# Mutating an antibody Fv against a bacterial archease domain-containing protein

Target, a bacterial archease domain-containing protein: MNAASGHPNEGGVMETGQASATREARPWGEHLARGPEHWVRGRGRSLEEAFEQAAVALCALVVDRDAVEVREEAELVCEATELDRLLADWLRAVVHKMASRHLLFRCFAVRMDGTRLFGHAFGEPWDRERHPSARDVRGVSLVGTRVCQGADGLWTAECEVEL

Starting Fv, numbered sequentially along each chain: VH: EVQLQESGPSLVKPSQTLSLTCSVTGVSVTLFKKNWIRKFPGNKFEYMGYIKVSGDTYYNPSLKSRISFTRDTSKNQFYLKLNSVTTEDTATYYCAISVLFIWGAGTTVTVSS VL: DVVMTQSPVSLPVSLGDQASISCRSSQSLVDEDGDTDLHWFLQKPGQSPKLLIYKVSYRFSGVPDRFSGSGSGTDFTFKISRVEAEDLGVYFCFQTVQDPITFGGGTKLEIK

Nothing here was measured: the structures are models, and every statement about binding is a prediction drawn from them.

1. Light D35N with light Y54F scored far below the starting design, which remained the parent. Light Y54 had rested against target V77 and F118, while light D35 only grazed target K97. The variant could not be placed reliably, so the cost of losing the hydroxyl or the charge stayed unexplained.

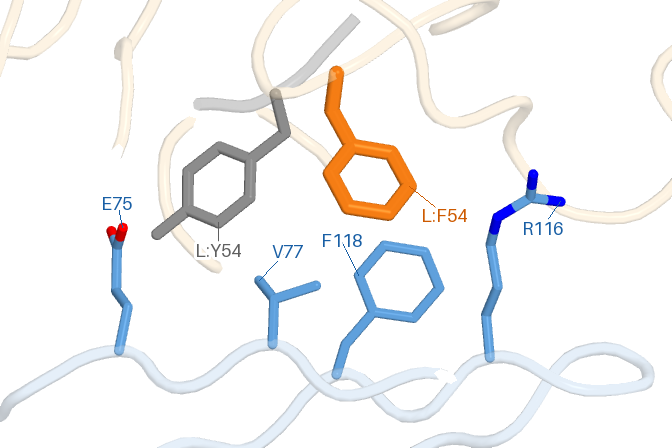
Light Y54F beside target V77 and F118, with the old side chain gray, the new one orange and target residues blue. The close-ups each come from a single predicted structure, whose polar contacts are dashed; the description keeps to bonds found in a majority of the models.

2. Heavy F32Y and heavy S98G together ranked far worse than the parent. Heavy F32 had packed against target H120 and F122, and heavy S98 had hydrogen-bonded to target E73, E75 and H120. No dependable complex emerged, but glycine has no hydroxyl to offer that polar cluster.

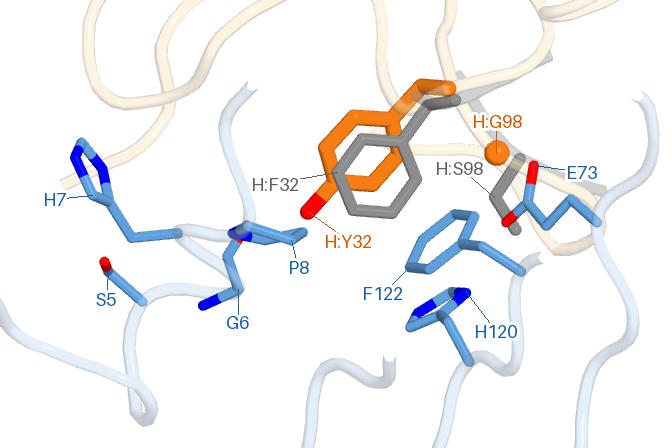
Heavy F32Y and S98G, laid onto the parent's pose, near target E73, H120 and F122.

3. For light E32W with light Y54H, the predicted effect was strongly negative. The pair removed the acid bridging to target R101 and put a smaller, more polar ring where tyrosine had met target V77 and F118. Either could have hurt; the new binding mode was uncertain.

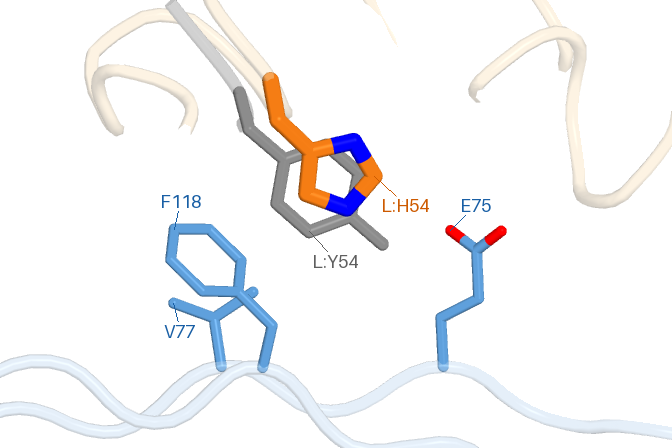
Light Y54H with target E75, V77 and F118.

4. Heavy K33H plus light E32Y scored far below the parent. Heavy K33 had made a backbone hydrogen bond to target E73, and light E32 a salt bridge to target R101. Again trading that acid for an aromatic was a plausible cost, though no trustworthy pose confirmed it.

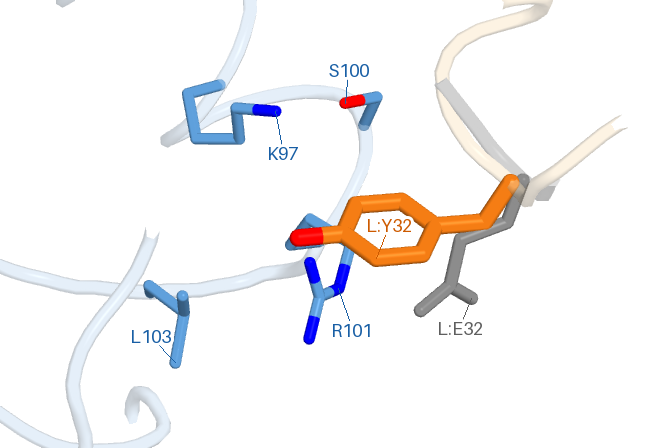
Light E32Y, laid onto the parent's pose, near target K97, S100 and R101.

5. Heavy L31F with heavy F32Y ranked better, and both were carried forward. Heavy F31 kept leucine's contacts with target P8 and F122 and also reached V70 and C107, suggesting that the ring filled this hydrophobic patch more fully. Heavy Y32 still lay against target H120 and F122, although light D33 lost its backbone hydrogen bond to target H96. Tolerance of tyrosine here made heavy S98G the likelier problem in round 2.

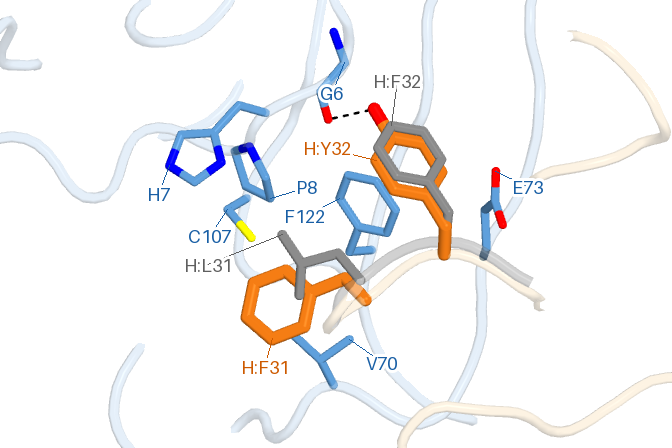
Heavy L31F and F32Y among target P8, V70, C107 and F122.

6. Heavy K52W and light D33Y had a strongly negative predicted effect. Heavy K52 had paired with target E72, while light D33 had bridged target K97 and R101 and hydrogen-bonded to S100. Neutral rings cannot replace those charge pairs, which may be why the model found no convincing placement.

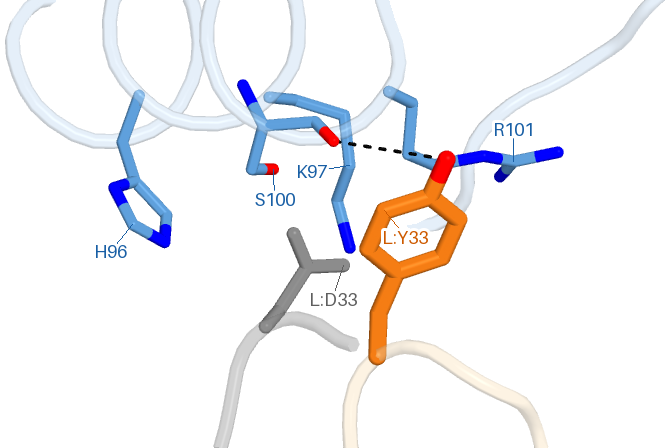
Light D33Y with target H96, K97, S100 and R101.

7. Heavy K33Y with heavy S98H ranked far worse. Both original residues had hydrogen-bonded to target E73, heavy K33 through a backbone contact. Bulkier side chains might have crowded this stretch of strand, but the pose was too uncertain to tell.

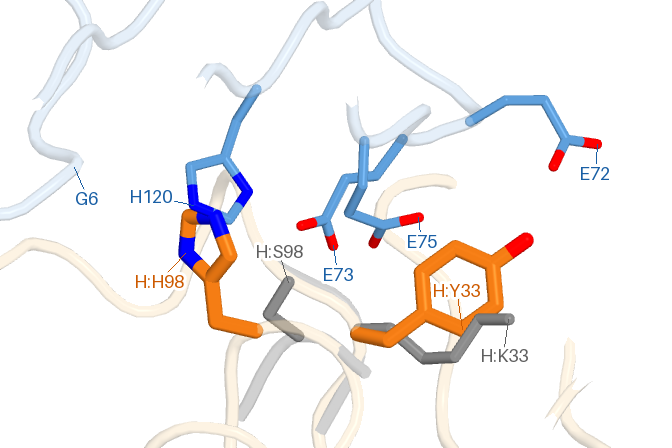
Heavy K33Y and S98H, laid onto the parent's pose, near target E73, E75 and H120.

8. Heavy V53P plus light E32D scored above the parent and replaced it. Proline extended valine's packing from target V70 and R71 to E72, and neighboring heavy S54 gained a backbone-to-backbone hydrogen bond with target R71, perhaps because the loop was held in a suitable shape. Light D32 kept the salt bridge to target R101 but lost the packing. Light D33 and S61 also stopped packing against target K97 and D113, respectively.

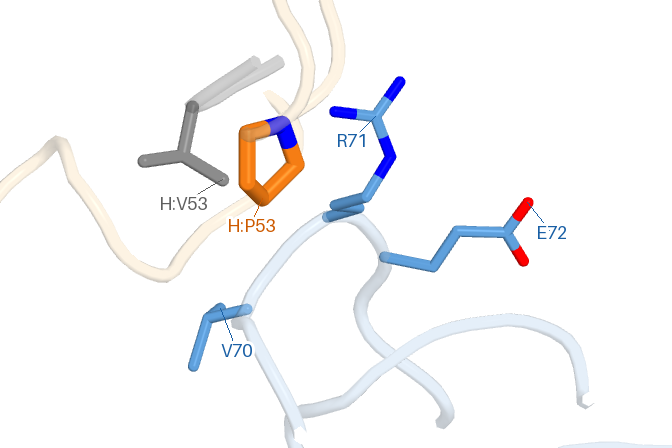
Heavy V53P beside target V70, R71 and E72.

9. With heavy P53V and light D33E, the design ranked far worse. Valine packed only against target V70, and the hydrogen bonds from heavy S54 to target R71 and heavy S98 to target E73 disappeared. Light E33 kept the salt bridge to target K97 but lost the one to R101, so side-chain length may have mattered as well as charge.

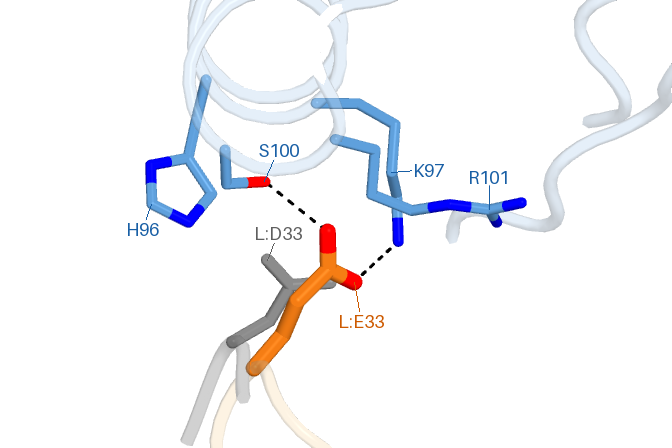
Light D33E with target K97, S100 and R101.

10. The predicted effect of heavy V99T with light D32E was positive, making this the new parent. Where valine had merely packed against target E75, the similarly shaped threonine made side-chain and backbone hydrogen bonds, a sensible match for a carboxylate. The restored light E32 regained its packing against target R101, as did light D33 against target K97. Either mutation could have contributed.

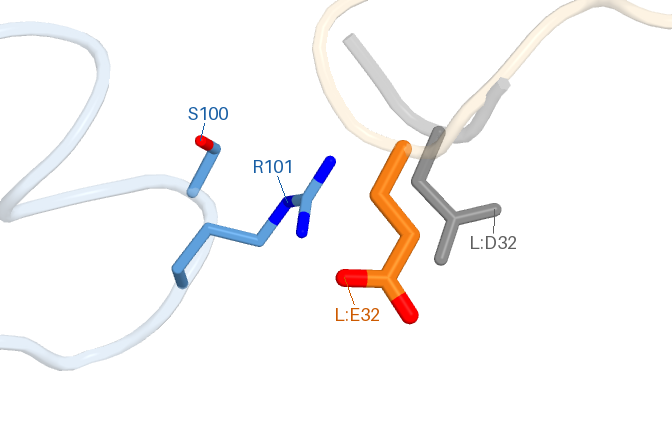
Light D32E beside target S100 and R101.

11. Heavy S28P with heavy P53V scored below the parent. Heavy S28 had shared a backbone-to-backbone hydrogen bond with target G6; proline, which lacks an amide hydrogen, instead leaned on target H7. Heavy V53 retained contact with target V70, R71 and E72, leaving the lost bond as the more apparent explanation.

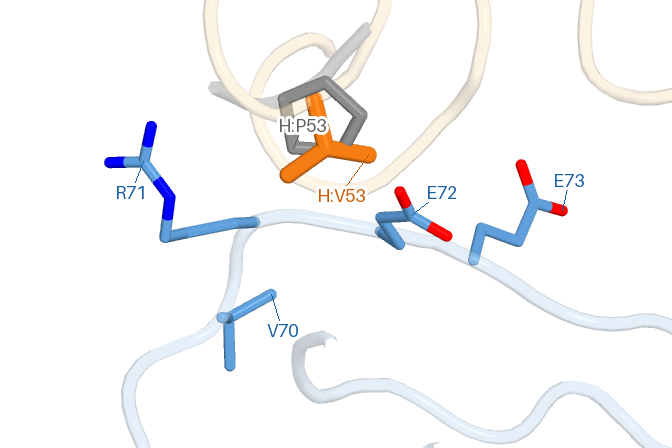
Heavy P53V with target V70, R71 and E72.

12. Light F60I and light S61K ranked about level with the parent and were not kept. Isoleucine preserved the contact with target F118, and lysine packed against target D113, which serine had only brushed. Light Y54 gained a hydrogen bond to target E75, light G62 lost one to target D113, and heavy F101 exchanged target H120 for F118. The gains and losses apparently balanced.

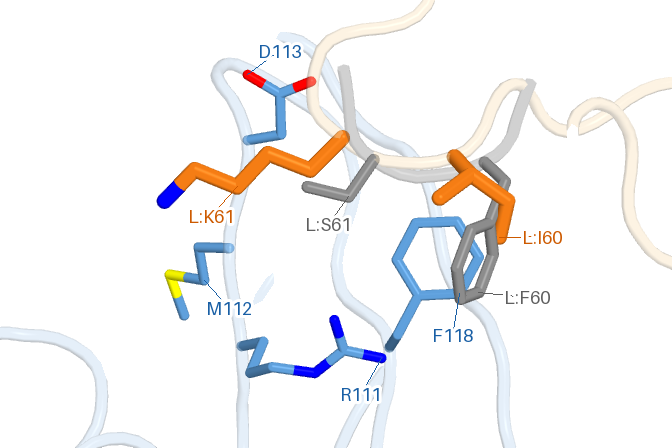
Light F60I and S61K near target R111, D113 and F118.

13. Heavy P53Q combined with light R59Y scored far below the parent. Tyrosine removed a like-charge approach to target R116 while keeping the backbone hydrogen bond there. Glutamine, however, gave up proline's packing along target V70 to E72 and scarcely reached V70, and light D31 lost its salt bridge to target R101. Those losses probably outweighed any electrostatic relief.

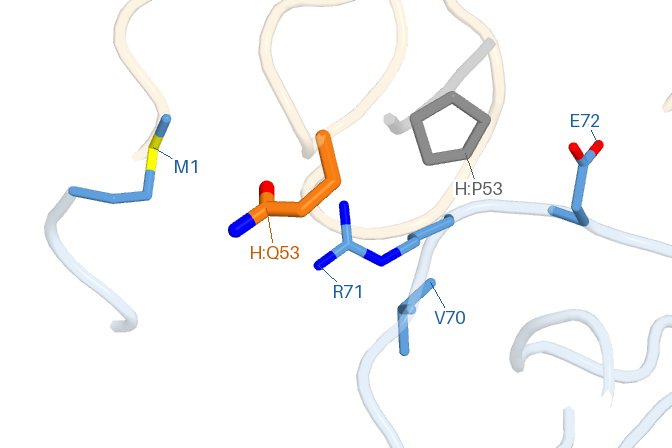
Heavy P53Q near target V70, R71 and E72.

14. Heavy S54W and light Y54L gave a large negative predicted effect. Tryptophan packed against target E69 and R71 and hydrogen-bonded to the V70 backbone, but the backbone pairing with R71 was gone. Leucine kept target F118 and lost V77. Heavy F31, Y32 and P53 also shed packing, suggesting a wider disturbance of the fit.

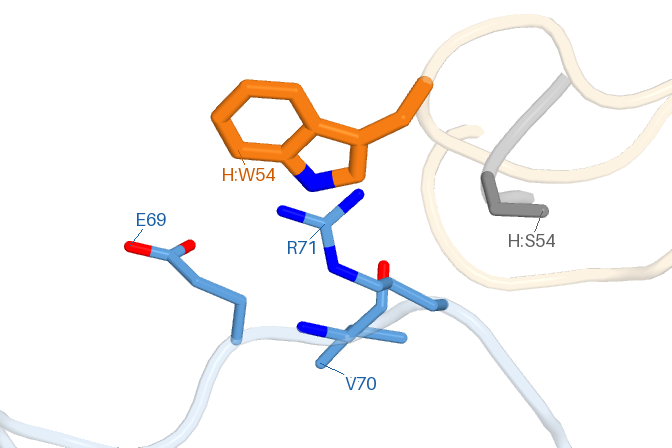
Heavy S54W with target E69, V70 and R71.

15. Heavy Y32P plus heavy P53V ranked far worse. Heavy Y32 had touched target M1, E73, H120 and F122, a span proline could hardly cover. No reliable pose was available, but the milder drop in round 11, which also carried heavy P53V, pointed toward loss of the aromatic ring.

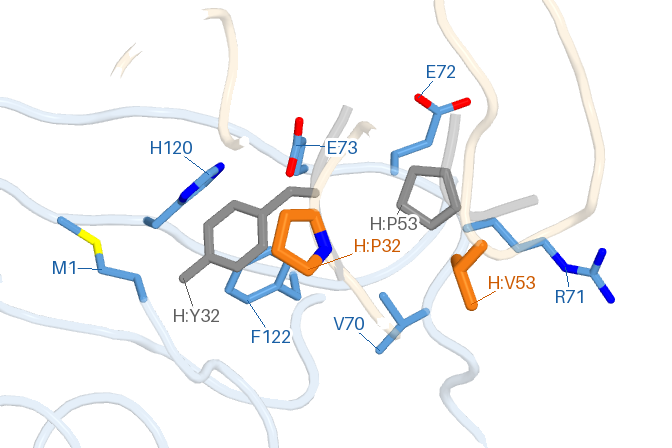
Heavy Y32P and P53V among target V70, E73, H120 and F122.

16. Heavy K52Y with heavy S98Y scored far below the parent. The mutations removed the lysine paired with target E72 and put a bulky ring in place of the serine bonded to target E73. The complex could not be modeled with confidence, as with every earlier variant at either position.

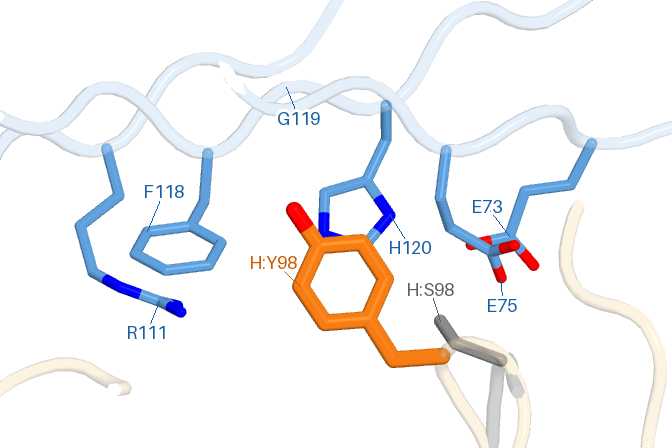
Heavy S98Y, laid onto the parent's pose, near target E73, E75 and H120.

17. For heavy G26K with heavy S54E, the predicted effect was strongly negative. Heavy G26 had only skimmed target G6, and lysine found no steady partner. Glutamate still packed against target R71 but formed no salt bridge and lost the backbone pairing, while heavy P53 lost its packing against target V70 and R71. Disruption of that loop was the likelier cause.

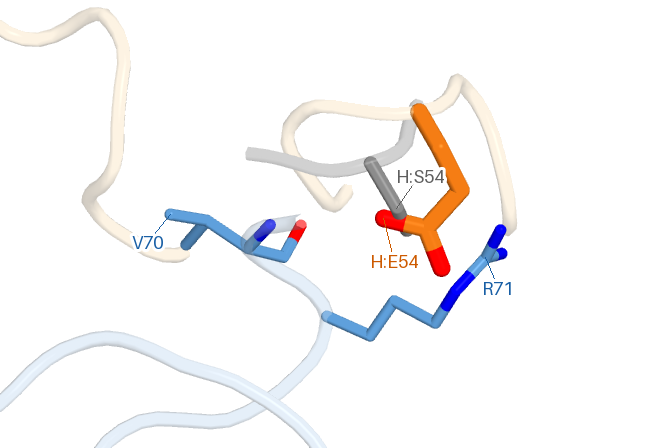
Heavy S54E beside target V70 and R71, with the parent laid onto the new pose.

The best design came from round 10. It carried heavy L31F, F32Y, V53P and V99T, with the light chain back at its starting sequence. It ranked far better than the start, and its predicted interface was confident.

Final design: VH: EVQLQESGPSLVKPSQTLSLTCSVTGVSVTFYKKNWIRKFPGNKFEYMGYIKPSGDTYYNPSLKSRISFTRDTSKNQFYLKLNSVTTEDTATYYCAISTLFIWGAGTTVTVSS VL: DVVMTQSPVSLPVSLGDQASISCRSSQSLVDEDGDTDLHWFLQKPGQSPKLLIYKVSYRFSGVPDRFSGSGSGTDFTFKISRVEAEDLGVYFCFQTVQDPITFGGGTKLEIK

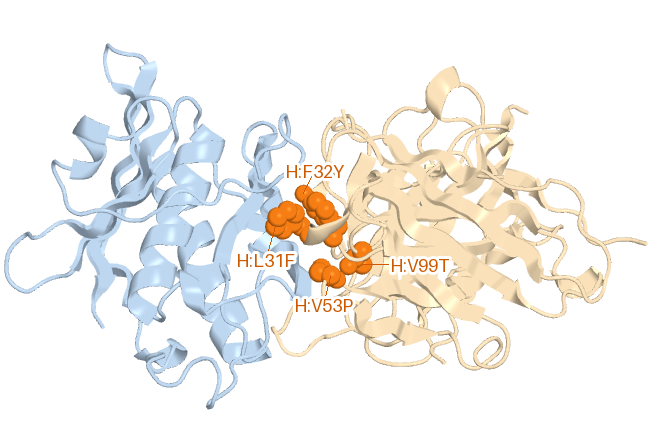
The whole final complex, with the target pale blue, the binder pale orange and side chains that differ from the start as orange spheres.

Against this target, the predictions favored aromatics at heavy 31 and 32, covering the patch around target P8, V70, H120 and F122. Along target R71 to E75, they favored lysine at heavy 52 opposite target E72, proline and serine at heavy 53 and 54 for backbone pairing, and small hydroxyl side chains at heavy 98 and 99. On the light chain, they favored acids at 31 to 33 facing the helix bearing target K97 and R101, and tyrosine at 54 over target V77 and F118. Light 60 and 61 appeared more tolerant.

The predictions argued against replacing salt-bridging residues with aromatics, changing the size of heavy S98, and disturbing the backbone hydrogen bonds at heavy 28 and 54. Because every round paired two mutations, these preferences for individual positions remain inferences.